# Fitting a nanobody to a yeast glutaredoxin surface

A surface that mixes charged side chains, hydrophobic patches and exposed backbone poses a chemical problem: a binder must cover the nonpolar parts while giving partners to the polar groups it takes away from water. The site here, on a glutaredoxin domain-containing protein from Saccharomycetales, spreads that mixture across helices, strands and loops.

Target sequence: MFQWFTSWFKSEPVSPELKKDIESTISSNKVVVYSKSYCPYCSSTKDLLSKYNQNFKLIELDTLSNGSTIQNALQEITGQRTVPNIFINGKHIGGNSDLQTLNSQGKLQSLLN

Starting nanobody (VHH): EVQLVESGGGVVQPGGSLRLSCAASGFTIKYFNLYWYRQAAGIERELIASIDISGSTDYVDSVKGRFTISRDNSENTMYLQMNSLRAEDTGLYYCAREKPGRLLGSLSGDPDNVYWGQGTLVTVSS

This is the structural model for those sequences.
Amino acid sequence: MFQWFTSWFKSEPVSPELKKDIESTISSNKVVVYSKSYCPYCSSTKDLLSKYNQNFKLIELDTLSNGSTIQNALQEITGQRTVPNIFINGKHIGGNSDLQTLNSQGKLQSLLN
Amino acid sequence: EVQLVESGGGVVQPGGSLRLSCAASGFTIKYFNLYWYRQAAGIERELIASIDISGSTDYVDSVKGRFTISRDNSENTMYLQMNSLRAEDTGLYYCAREKPGRLLGSLSGDPDNVYWGQGTLVTVSS
């Protein structure tokens, strides 16, 4: 009895279908940003990409009912649960500080080409 | 937790072959560039091979034509096929994944720059 009540309050398990959807998103878009709309680091990422006039696929996790489950899936596939969670050309880049580091090293433009 | 576990090392005669494996857990290798390093006694770890997410490979001159890096995304495993082994190839072999925001070529074995495996020993002796 008590066991299934606690199951109802937990986030859903990461399904193979969800991982496939995430994989499709990452492979179909040059730049993907998993984000939360209120996060300042996510805003910094969006601002930087916009300075390069780079279109990007934006997924605002805080607006999705399964946002927490998507974060769990991202942790399973990358080791990172935090936002922003950034992919470019199918490669995991990391978060905002990682993107800013690539930019300060003069390497972001070539990665976006 | 990101982990890398090397296996397949051993003792082999000059001219022999070995195949090293790197089993990854805590991440899916498909989204990451991967590397093999080696360390002989008294020497810094050196990069010897790389493979990017597209499958493109690169090697240092000393192993070019003898070693082949590959990846199997379905097994979450990277490999190093080592042929025509020489005494100079003796050492600890490590697989590695760069930490976010780090660059190949800045690596000197500093754990702050990569996720390392524990290494597998290759001994080439007659």

All structures and effects described here come from computational assessment of the interface, not from experiment. Numbering is sequential along each chain and follows no antibody scheme. Each candidate carries mutations in the binder and is compared with the template, the best design so far.

At the start, the binder's CDR1 loop lies against target Glu23, Ile26, Ile77 and Thr78 in the helices, and Phe87 and His92 in the strands. Target Lys91 also meets CDR1, while CDR2 touches both Gly90 and Lys91. CDR3 reaches target Asp98, Leu102 and Lys107.

## The charges at target Glu23 and Lys91

Candidate 1 carries p.Lys30Arg in CDR1 and ranks better, becoming the template. Both lysine and arginine lie against target Glu23 and form a salt bridge with it, so the contacts alone do not explain the gain. Arginine's flat guanidinium group may offer the carboxylate better hydrogen-bonding geometry.

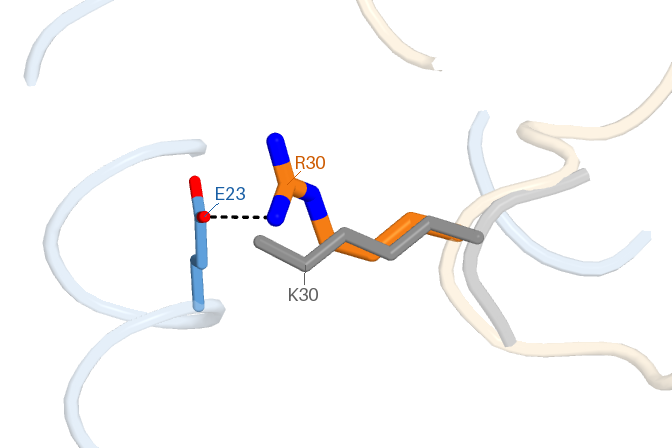
The mutation p.Lys30Arg beside target Glu23, with the old side chain in gray, the new one in orange and the target in blue. Only one of the repeated predictions is pictured each time, with dashes for its possible hydrogen bonds; only those that persist from model to model count as bonds in the text.

Candidate 2, p.Glu98Leu in CDR3, is a large predicted loss. Binder Glu98 forms a salt bridge with target Lys91, whereas the leucine variant cannot be placed reliably on the target. Leucine has no charge, so it probably leaves the lysine without a needed partner.

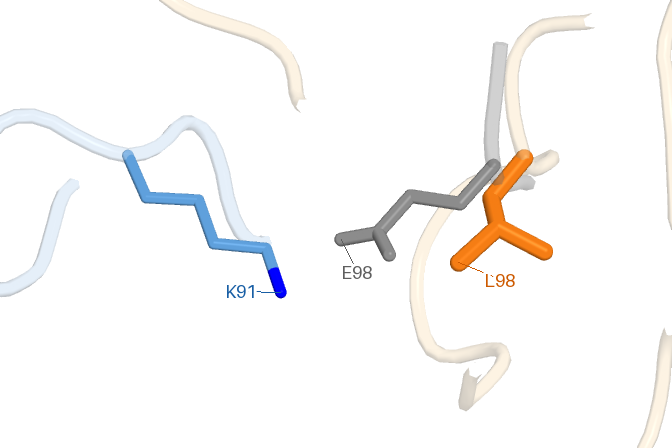
The mutation p.Glu98Leu beside target Lys91.

Candidate 3 makes p.Arg30Glu in CDR1 and ranks far worse. The template's arginine pairs with target Glu23, but with glutamate no dependable complex emerges. Reversing the charge would put two carboxylates together, plausibly turning attraction into repulsion.

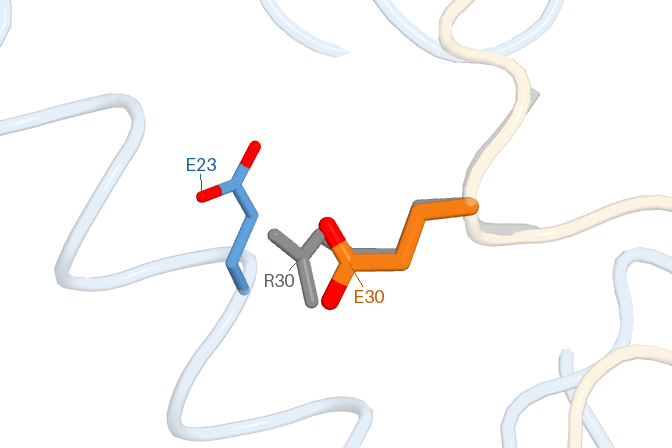
The mutation p.Arg30Glu near target Glu23.

## CDR1 between the helices and strands

In candidate 4, p.Phe32Leu is predicted to diminish binding sharply. The binder's Phe32 ring rests against target Thr78 and His92, spanning a helix and a strand, while the leucine variant has no clear binding position. Hydrophobicity alone seems insufficient here, and the ring's reach and flat face may be what count.

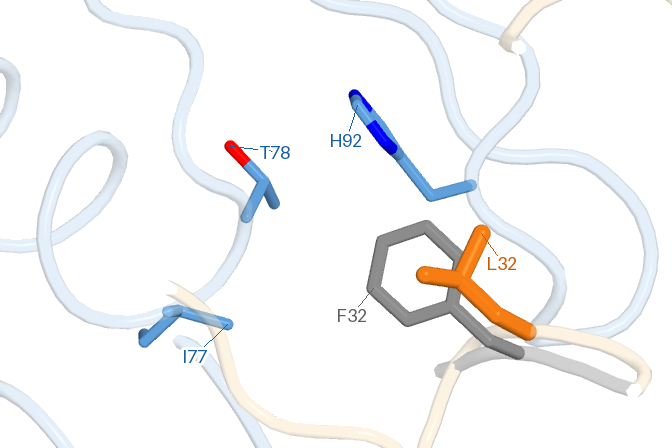
The mutation p.Phe32Leu among target Ile77, Thr78 and His92.

Candidate 5 combines p.Gly26Asn, p.Phe27Thr and p.Asn33Met in CDR1 with p.Pro100Lys in CDR3, and the predicted effect is strongly negative. In the template, Gly26 grazes the target around Gln75 and Glu76, while binder Phe27, Asn33 and Pro100 meet target Thr78, Lys91 and Asp98, respectively. The variant's placement is uncertain. Losing an aromatic ring and a rigid proline could both matter, but no single mutation can be blamed.

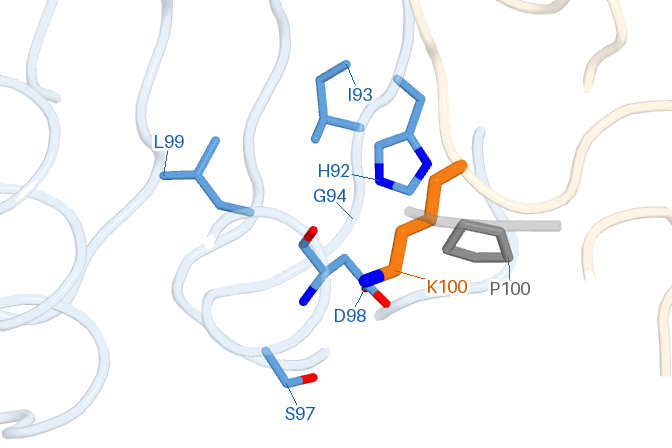
The mutation p.Pro100Lys, overlaid on the template's pose, near target His92, Ile93, Gly94 and Asp98.

With p.Gly26Arg, p.Phe27Asp, p.Tyr31Val and p.Asn33Asp, candidate 6 is expected to be a much weaker binder. Besides the three CDR1 positions just described, it alters binder Tyr31, which nestles against target Ile26, Ile77 and Phe87 and shares a backbone hydrogen bond with His92. No reliable arrangement is found. Removing two rings may uncover too much nonpolar surface, although the four effects cannot be separated.

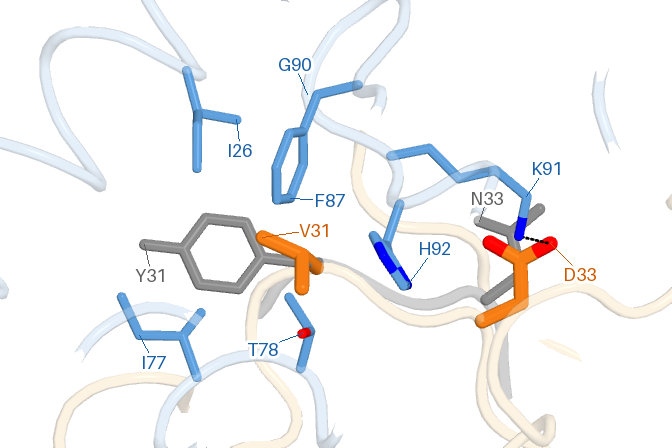
The mutations p.Tyr31Val and p.Asn33Asp with target Ile26, Ile77, Phe87, Lys91 and His92.

Candidate 7 carries p.Tyr31Thr alone and ranks worse. Threonine keeps the backbone bond to target His92 but loses the contacts with Ile26, Ile77 and Phe87. A new hydrogen bond from binder Thr28 to the backbone of target Ile77 does not make up the difference. The short side chain apparently cannot cover the hydrophobic patch, and the template keeps its tyrosine.

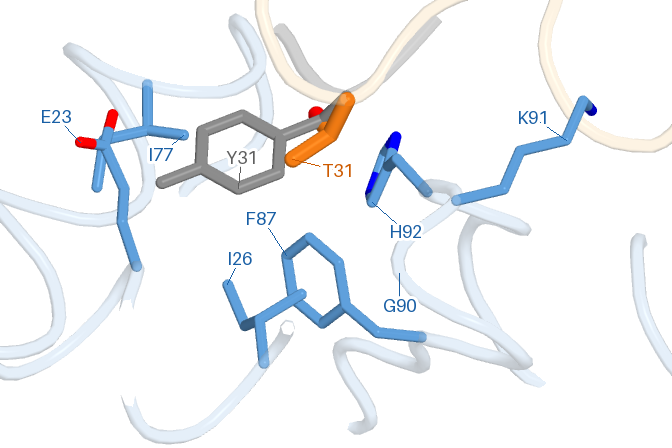
The mutation p.Tyr31Thr facing target Ile26, Ile77, Phe87 and His92.

Candidate 8, p.Thr28Ser, brings a predicted gain and is carried forward. Serine, like threonine, sits against target Ile77 and bonds to it backbone to backbone. Dropping a methyl group might let the loop settle more easily, but the unchanged contacts leave the reason open.

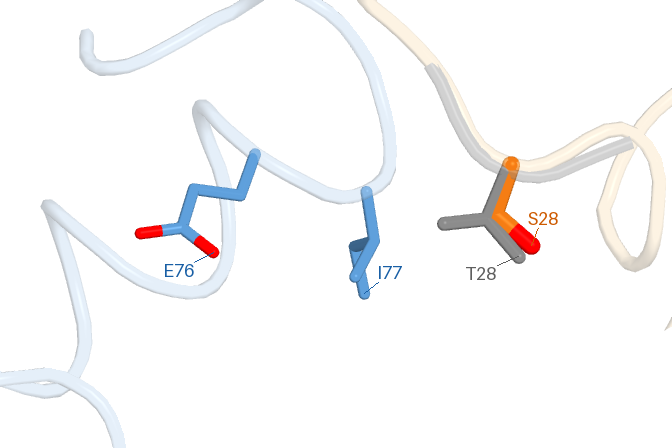
The mutation p.Thr28Ser next to target Glu76 and Ile77.

## CDR3 and the strand around target Lys91

Candidate 9 joins p.Gly26Arg in CDR1 to p.Arg102Ser, p.Leu103Glu and p.Ser106Gly in CDR3. The set is predicted to boost binding, and all four mutations enter the template.

Binder Leu103, which by now only brushes target Lys107, gives way to a glutamate that forms a salt bridge with target Lys91 and lies against Leu111. Binder Ser102 lightly touches target Lys91 and Leu102, where arginine had no lasting contact. Position 26 stays at the fringe, and position 106 has no steady contact before or after. Elsewhere, binder Arg97 gains a hydrogen bond to the backbone of target Thr78, and binder Glu98 closes against target Lys91 as binder Asn33 loosens from it.

A second carboxylate beside the lysine is an attractive explanation, but Glu103 is not tested alone, so the credit belongs to the set.

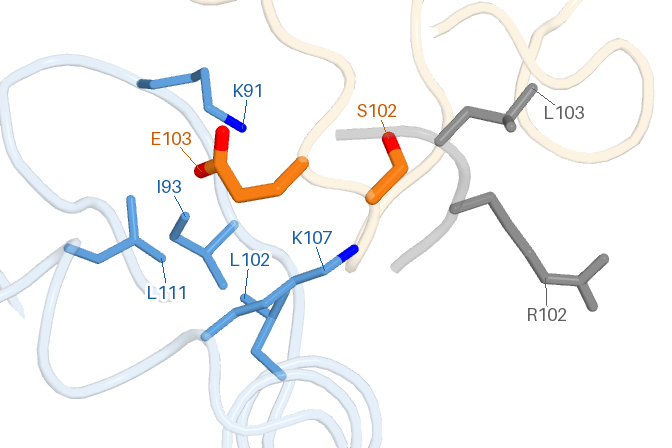
The mutations p.Leu103Glu and p.Arg102Ser, with the old binder overlaid on the new pose, near target Lys91, Leu102, Lys107 and Leu111.

For candidate 10, p.Pro100Arg, the predicted effect is negative. Proline now only skims target Ile93, Gly94 and Asp98, whereas arginine leans on Asp98 and forms a salt bridge with it. At target Lys91, however, binder Glu103 loses its salt bridge and Glu98 its close fit, although Asn33 regains contact. Proline may hold CDR3 in a shape that serves those glutamates. A new ion pair has to be weighed against what shifts around it.

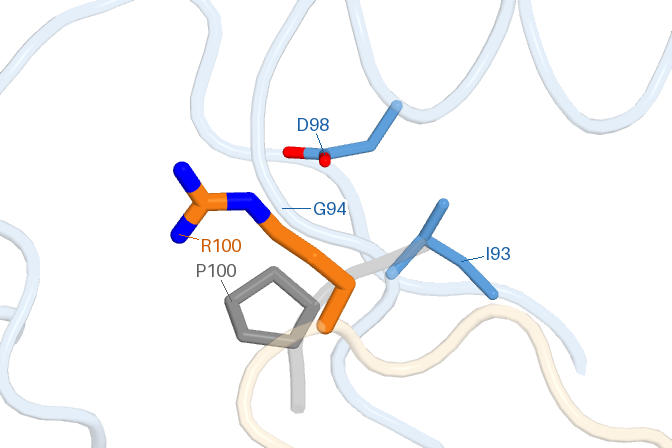
The mutation p.Pro100Arg beside target Ile93, Gly94 and Asp98.

Candidate 11 carries p.Arg30Tyr, p.Arg97Ser, p.Glu98Trp and p.Pro100Lys, and ranks far worse. It replaces the side chains that pair with target Glu23, the Thr78 backbone and Lys91, along with the CDR3 proline, and it yields no trustworthy complex. The combined loss of polar partners is a likely cause, with each one's share unknown.

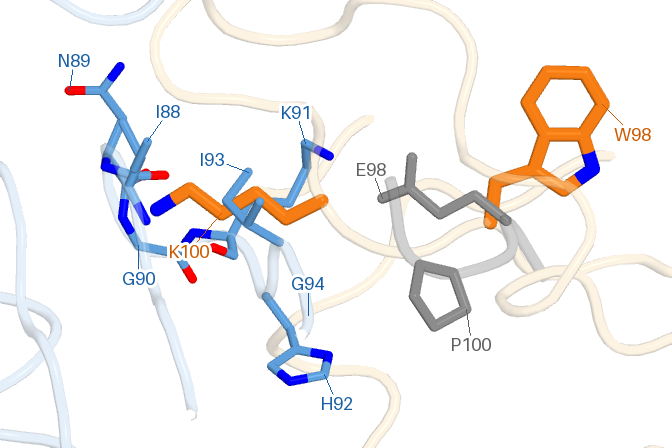
The mutations p.Glu98Trp and p.Pro100Lys, overlaid on the template's pose, along target Ile88 to Gly94.

Candidate 12 introduces p.Asn33Gln, p.Arg97Gly, p.Gly101Lys and p.Glu103Tyr, for a large predicted loss. In the template, Asn33 is marginal, Arg97 bonds to target Thr78, Gly101 shares a backbone hydrogen bond with target Ile93, and Glu103 engages target Lys91 and Leu111. The new contacts cannot be assigned with confidence. Beyond the polar partners removed, lysine may fit poorly where glycine lets the two backbones approach.

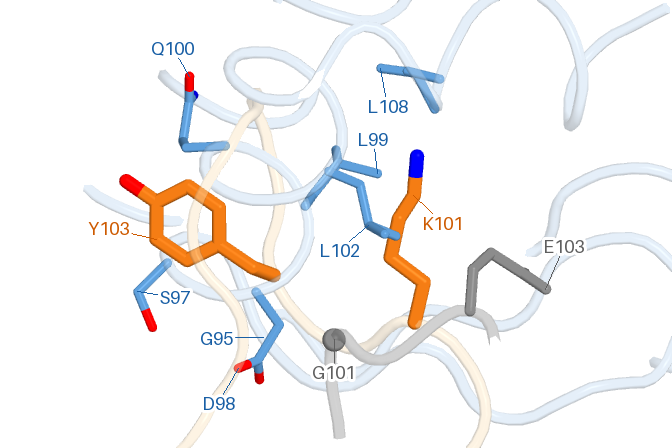
The mutations p.Glu103Tyr and p.Gly101Lys, overlaid on the template's pose, near target Asp98, Leu99, Leu102 and Leu108.

## Around target Ile77 and Thr78

Candidate 13, with p.Arg26His, p.Ser28Trp, p.Ile53Gln and p.Pro100Tyr, is expected to be a far weaker binder. Position 26 remains peripheral. Binder Trp28 keeps its hold on target Ile77 and spreads onto Lys19 and Glu23, and binder Tyr100 settles against target Asp98. In CDR2, Gln53 retains isoleucine's contact with target Lys91 but not with Gly90.

Meanwhile, binder Arg30 loses its close fit to target Glu23, and at target Lys91 both the packing of binder Glu98 and the Glu103 salt bridge disappear. The large rings may win their contacts by displacing more useful ones, though neither is isolated here.

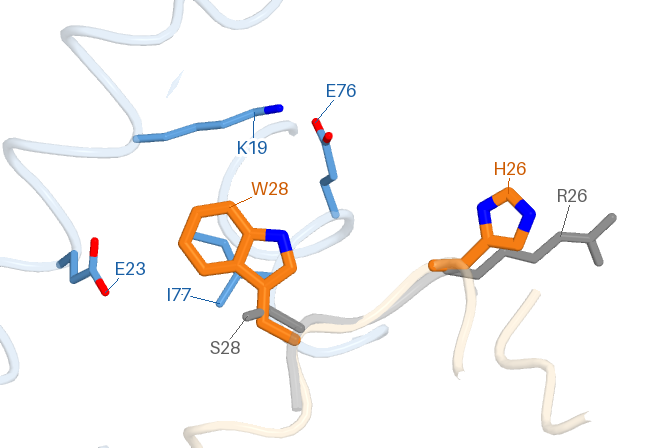
The mutations p.Ser28Trp and p.Arg26His with target Lys19, Glu23, Glu76 and Ile77.

In candidate 14, p.Phe27Leu, p.Ser28Gly, p.Tyr31Arg and p.Gly101Asn together are predicted to diminish binding greatly. The original residues meet, in order, target Thr78, Ile77, the hydrophobic patch around Phe87 and the Ile93 backbone. The variant finds no well-defined position. A charge in that patch and a more flexible CDR1 are both possible contributors.

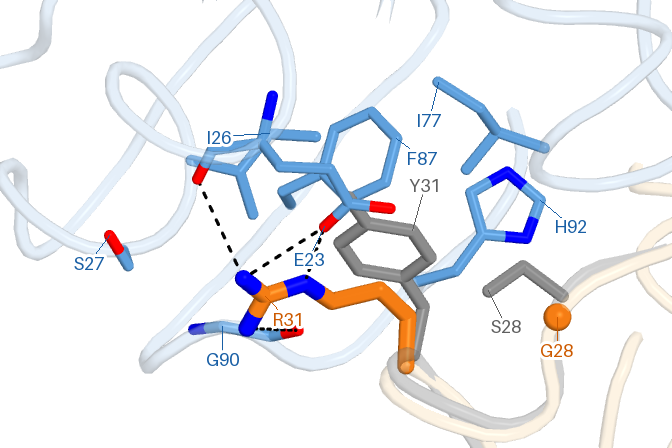
The mutations p.Tyr31Arg and p.Ser28Gly near target Glu23, Ile26, Ile77 and Phe87.

Candidate 15 makes p.Tyr31Gln and ranks far worse. Glutamine still reaches target Phe87 and keeps the backbone bond to His92, but it lets go of Ile26 and Ile77, and binder Arg30 no longer fits closely against target Glu23. As with threonine, a polar side chain seems a poor substitute for the ring. The effect may also spread to the neighboring arginine.

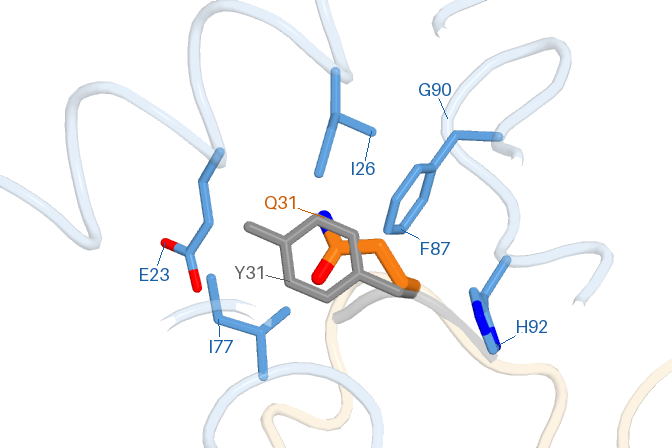
The mutation p.Tyr31Gln among target Glu23, Ile26, Ile77, Phe87 and His92.

Candidate 16, p.Arg97Ala in CDR3, has a strongly negative predicted effect. Alanine cannot supply arginine's side-chain hydrogen bonding, and the template's bond to the backbone of target Thr78 gives way to a complex too uncertain to interpret. That bond may be important, or the arginine may also support the shape of the binder's loops.

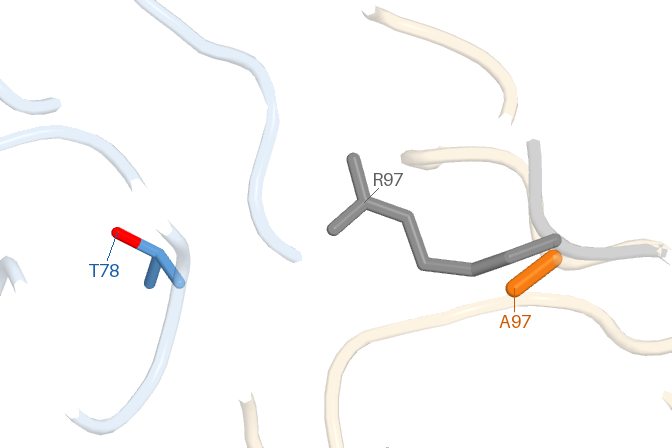
The mutation p.Arg97Ala, overlaid on the template's pose, beside target Thr78.

Candidate 17 combines p.Arg26Tyr, p.Phe27Thr, p.Asn33Glu and p.Glu103Tyr, and the predicted loss is large. Positions 26 and 33 still make only glancing contact, so the new Glu33 forms no salt bridge with target Lys91. Binder Thr27 trades the ring's contact with target Thr78 for hydrogen bonds to the backbone of Glu76 and Ile77. Binder Tyr103 lies against target Lys91, Leu102 and Leu111 but cannot keep glutamate's salt bridge.

Binder Pro100 gains contact with target Gly94, yet binder Glu98 loosens against target Lys91, and binder Gly101 loses its bond to target Ile93. Taken together, the new contacts appear to be worth less than those they replace.

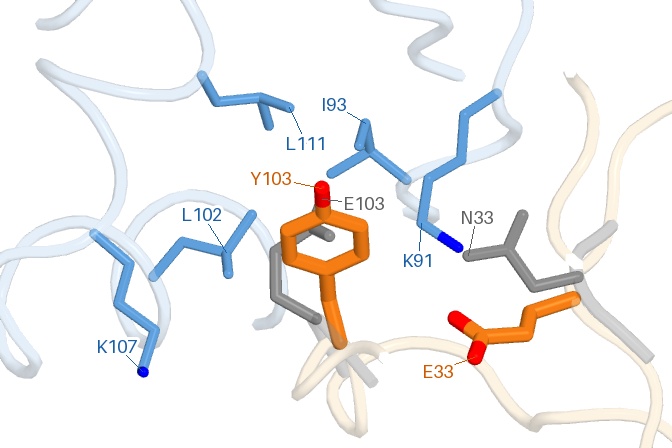
The mutations p.Glu103Tyr and p.Asn33Glu with target Lys91, Ile93, Leu102 and Leu111.

## Side-chain shape at target Gly90 and Glu23

Candidate 18 carries p.Ile53Met in CDR2 and ranks far worse. Both side chains rest on target Gly90 and Lys91, so the contacts do not account for the drop. Branched isoleucine may present a firmer shape than flexible methionine.

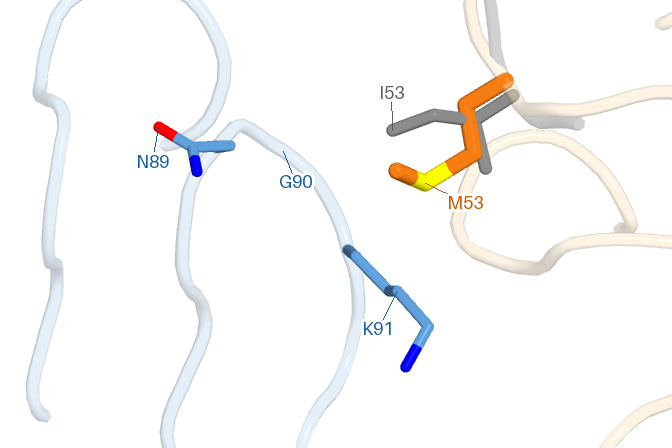
The mutation p.Ile53Met against target Asn89, Gly90 and Lys91.

With p.Arg30Lys in CDR1, candidate 19 is expected to be a weaker binder. Lysine preserves the salt bridge to target Glu23 but here lacks arginine's close packing. This agrees with candidate 1 and suggests that the shape of the charged group matters as well as its sign.

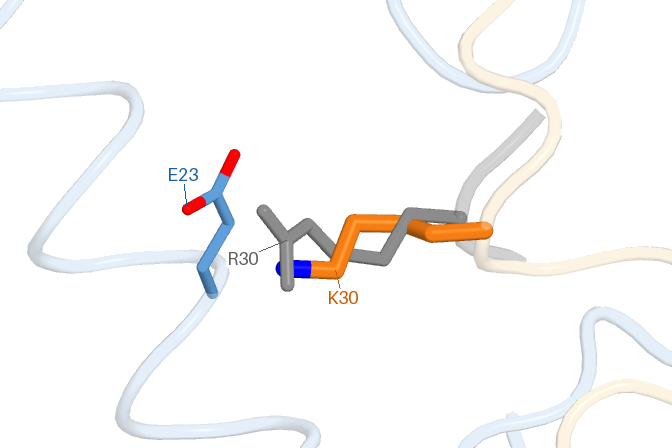
The mutation p.Arg30Lys beside target Glu23.

## The whole interface

The best design is candidate 9, which ranks far better than the start and has a confidently predicted interface. It carries p.Gly26Arg, p.Thr28Ser, p.Lys30Arg, p.Arg102Ser, p.Leu103Glu and p.Ser106Gly.

Final nanobody: EVQLVESGGGVVQPGGSLRLSCAASRFSIRYFNLYWYRQAAGIERELIASIDISGSTDYVDSVKGRFTISRDNSENTMYLQMNSLRAEDTGLYYCAREKPGSELGGLSGDPDNVYWGQGTLVTVSS

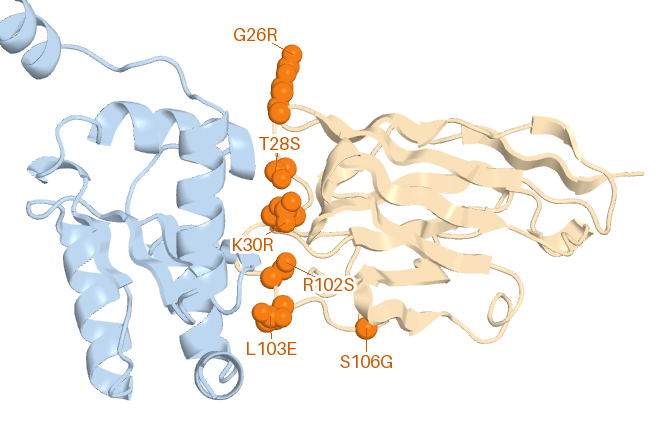
The final complex, with the target in pale blue, the binder in pale orange and the side chains that differ from the start as orange spheres.

In CDR1, the predictions favor aromatic rings: Tyr31 over target Ile26, Ile77 and Phe87, and Phe32 against target Thr78 and His92. Binder Phe27 also covers target Thr78, though it is changed only in combinations. Position 30 does best with arginine facing target Glu23, and position 28 prefers serine to threonine beside target Ile77. In CDR2, isoleucine is favored at position 53, against target Gly90 and Lys91.

In CDR3, the predictions favor negative charge around target Lys91, from Glu98 and, on less direct evidence, Glu103. They also favor Arg97 at the backbone of target Thr78, and a loop that keeps Pro100 and probably Gly101, which bonds to target Ile93.

They disfavor an acid opposite target Glu23, nonaromatic replacements at binder positions 31 and 32, methionine at 53, and removal of the charged side chains at 97 and 98. They also weigh against bulky additions that gain a local contact while the interactions around target Lys91 come apart.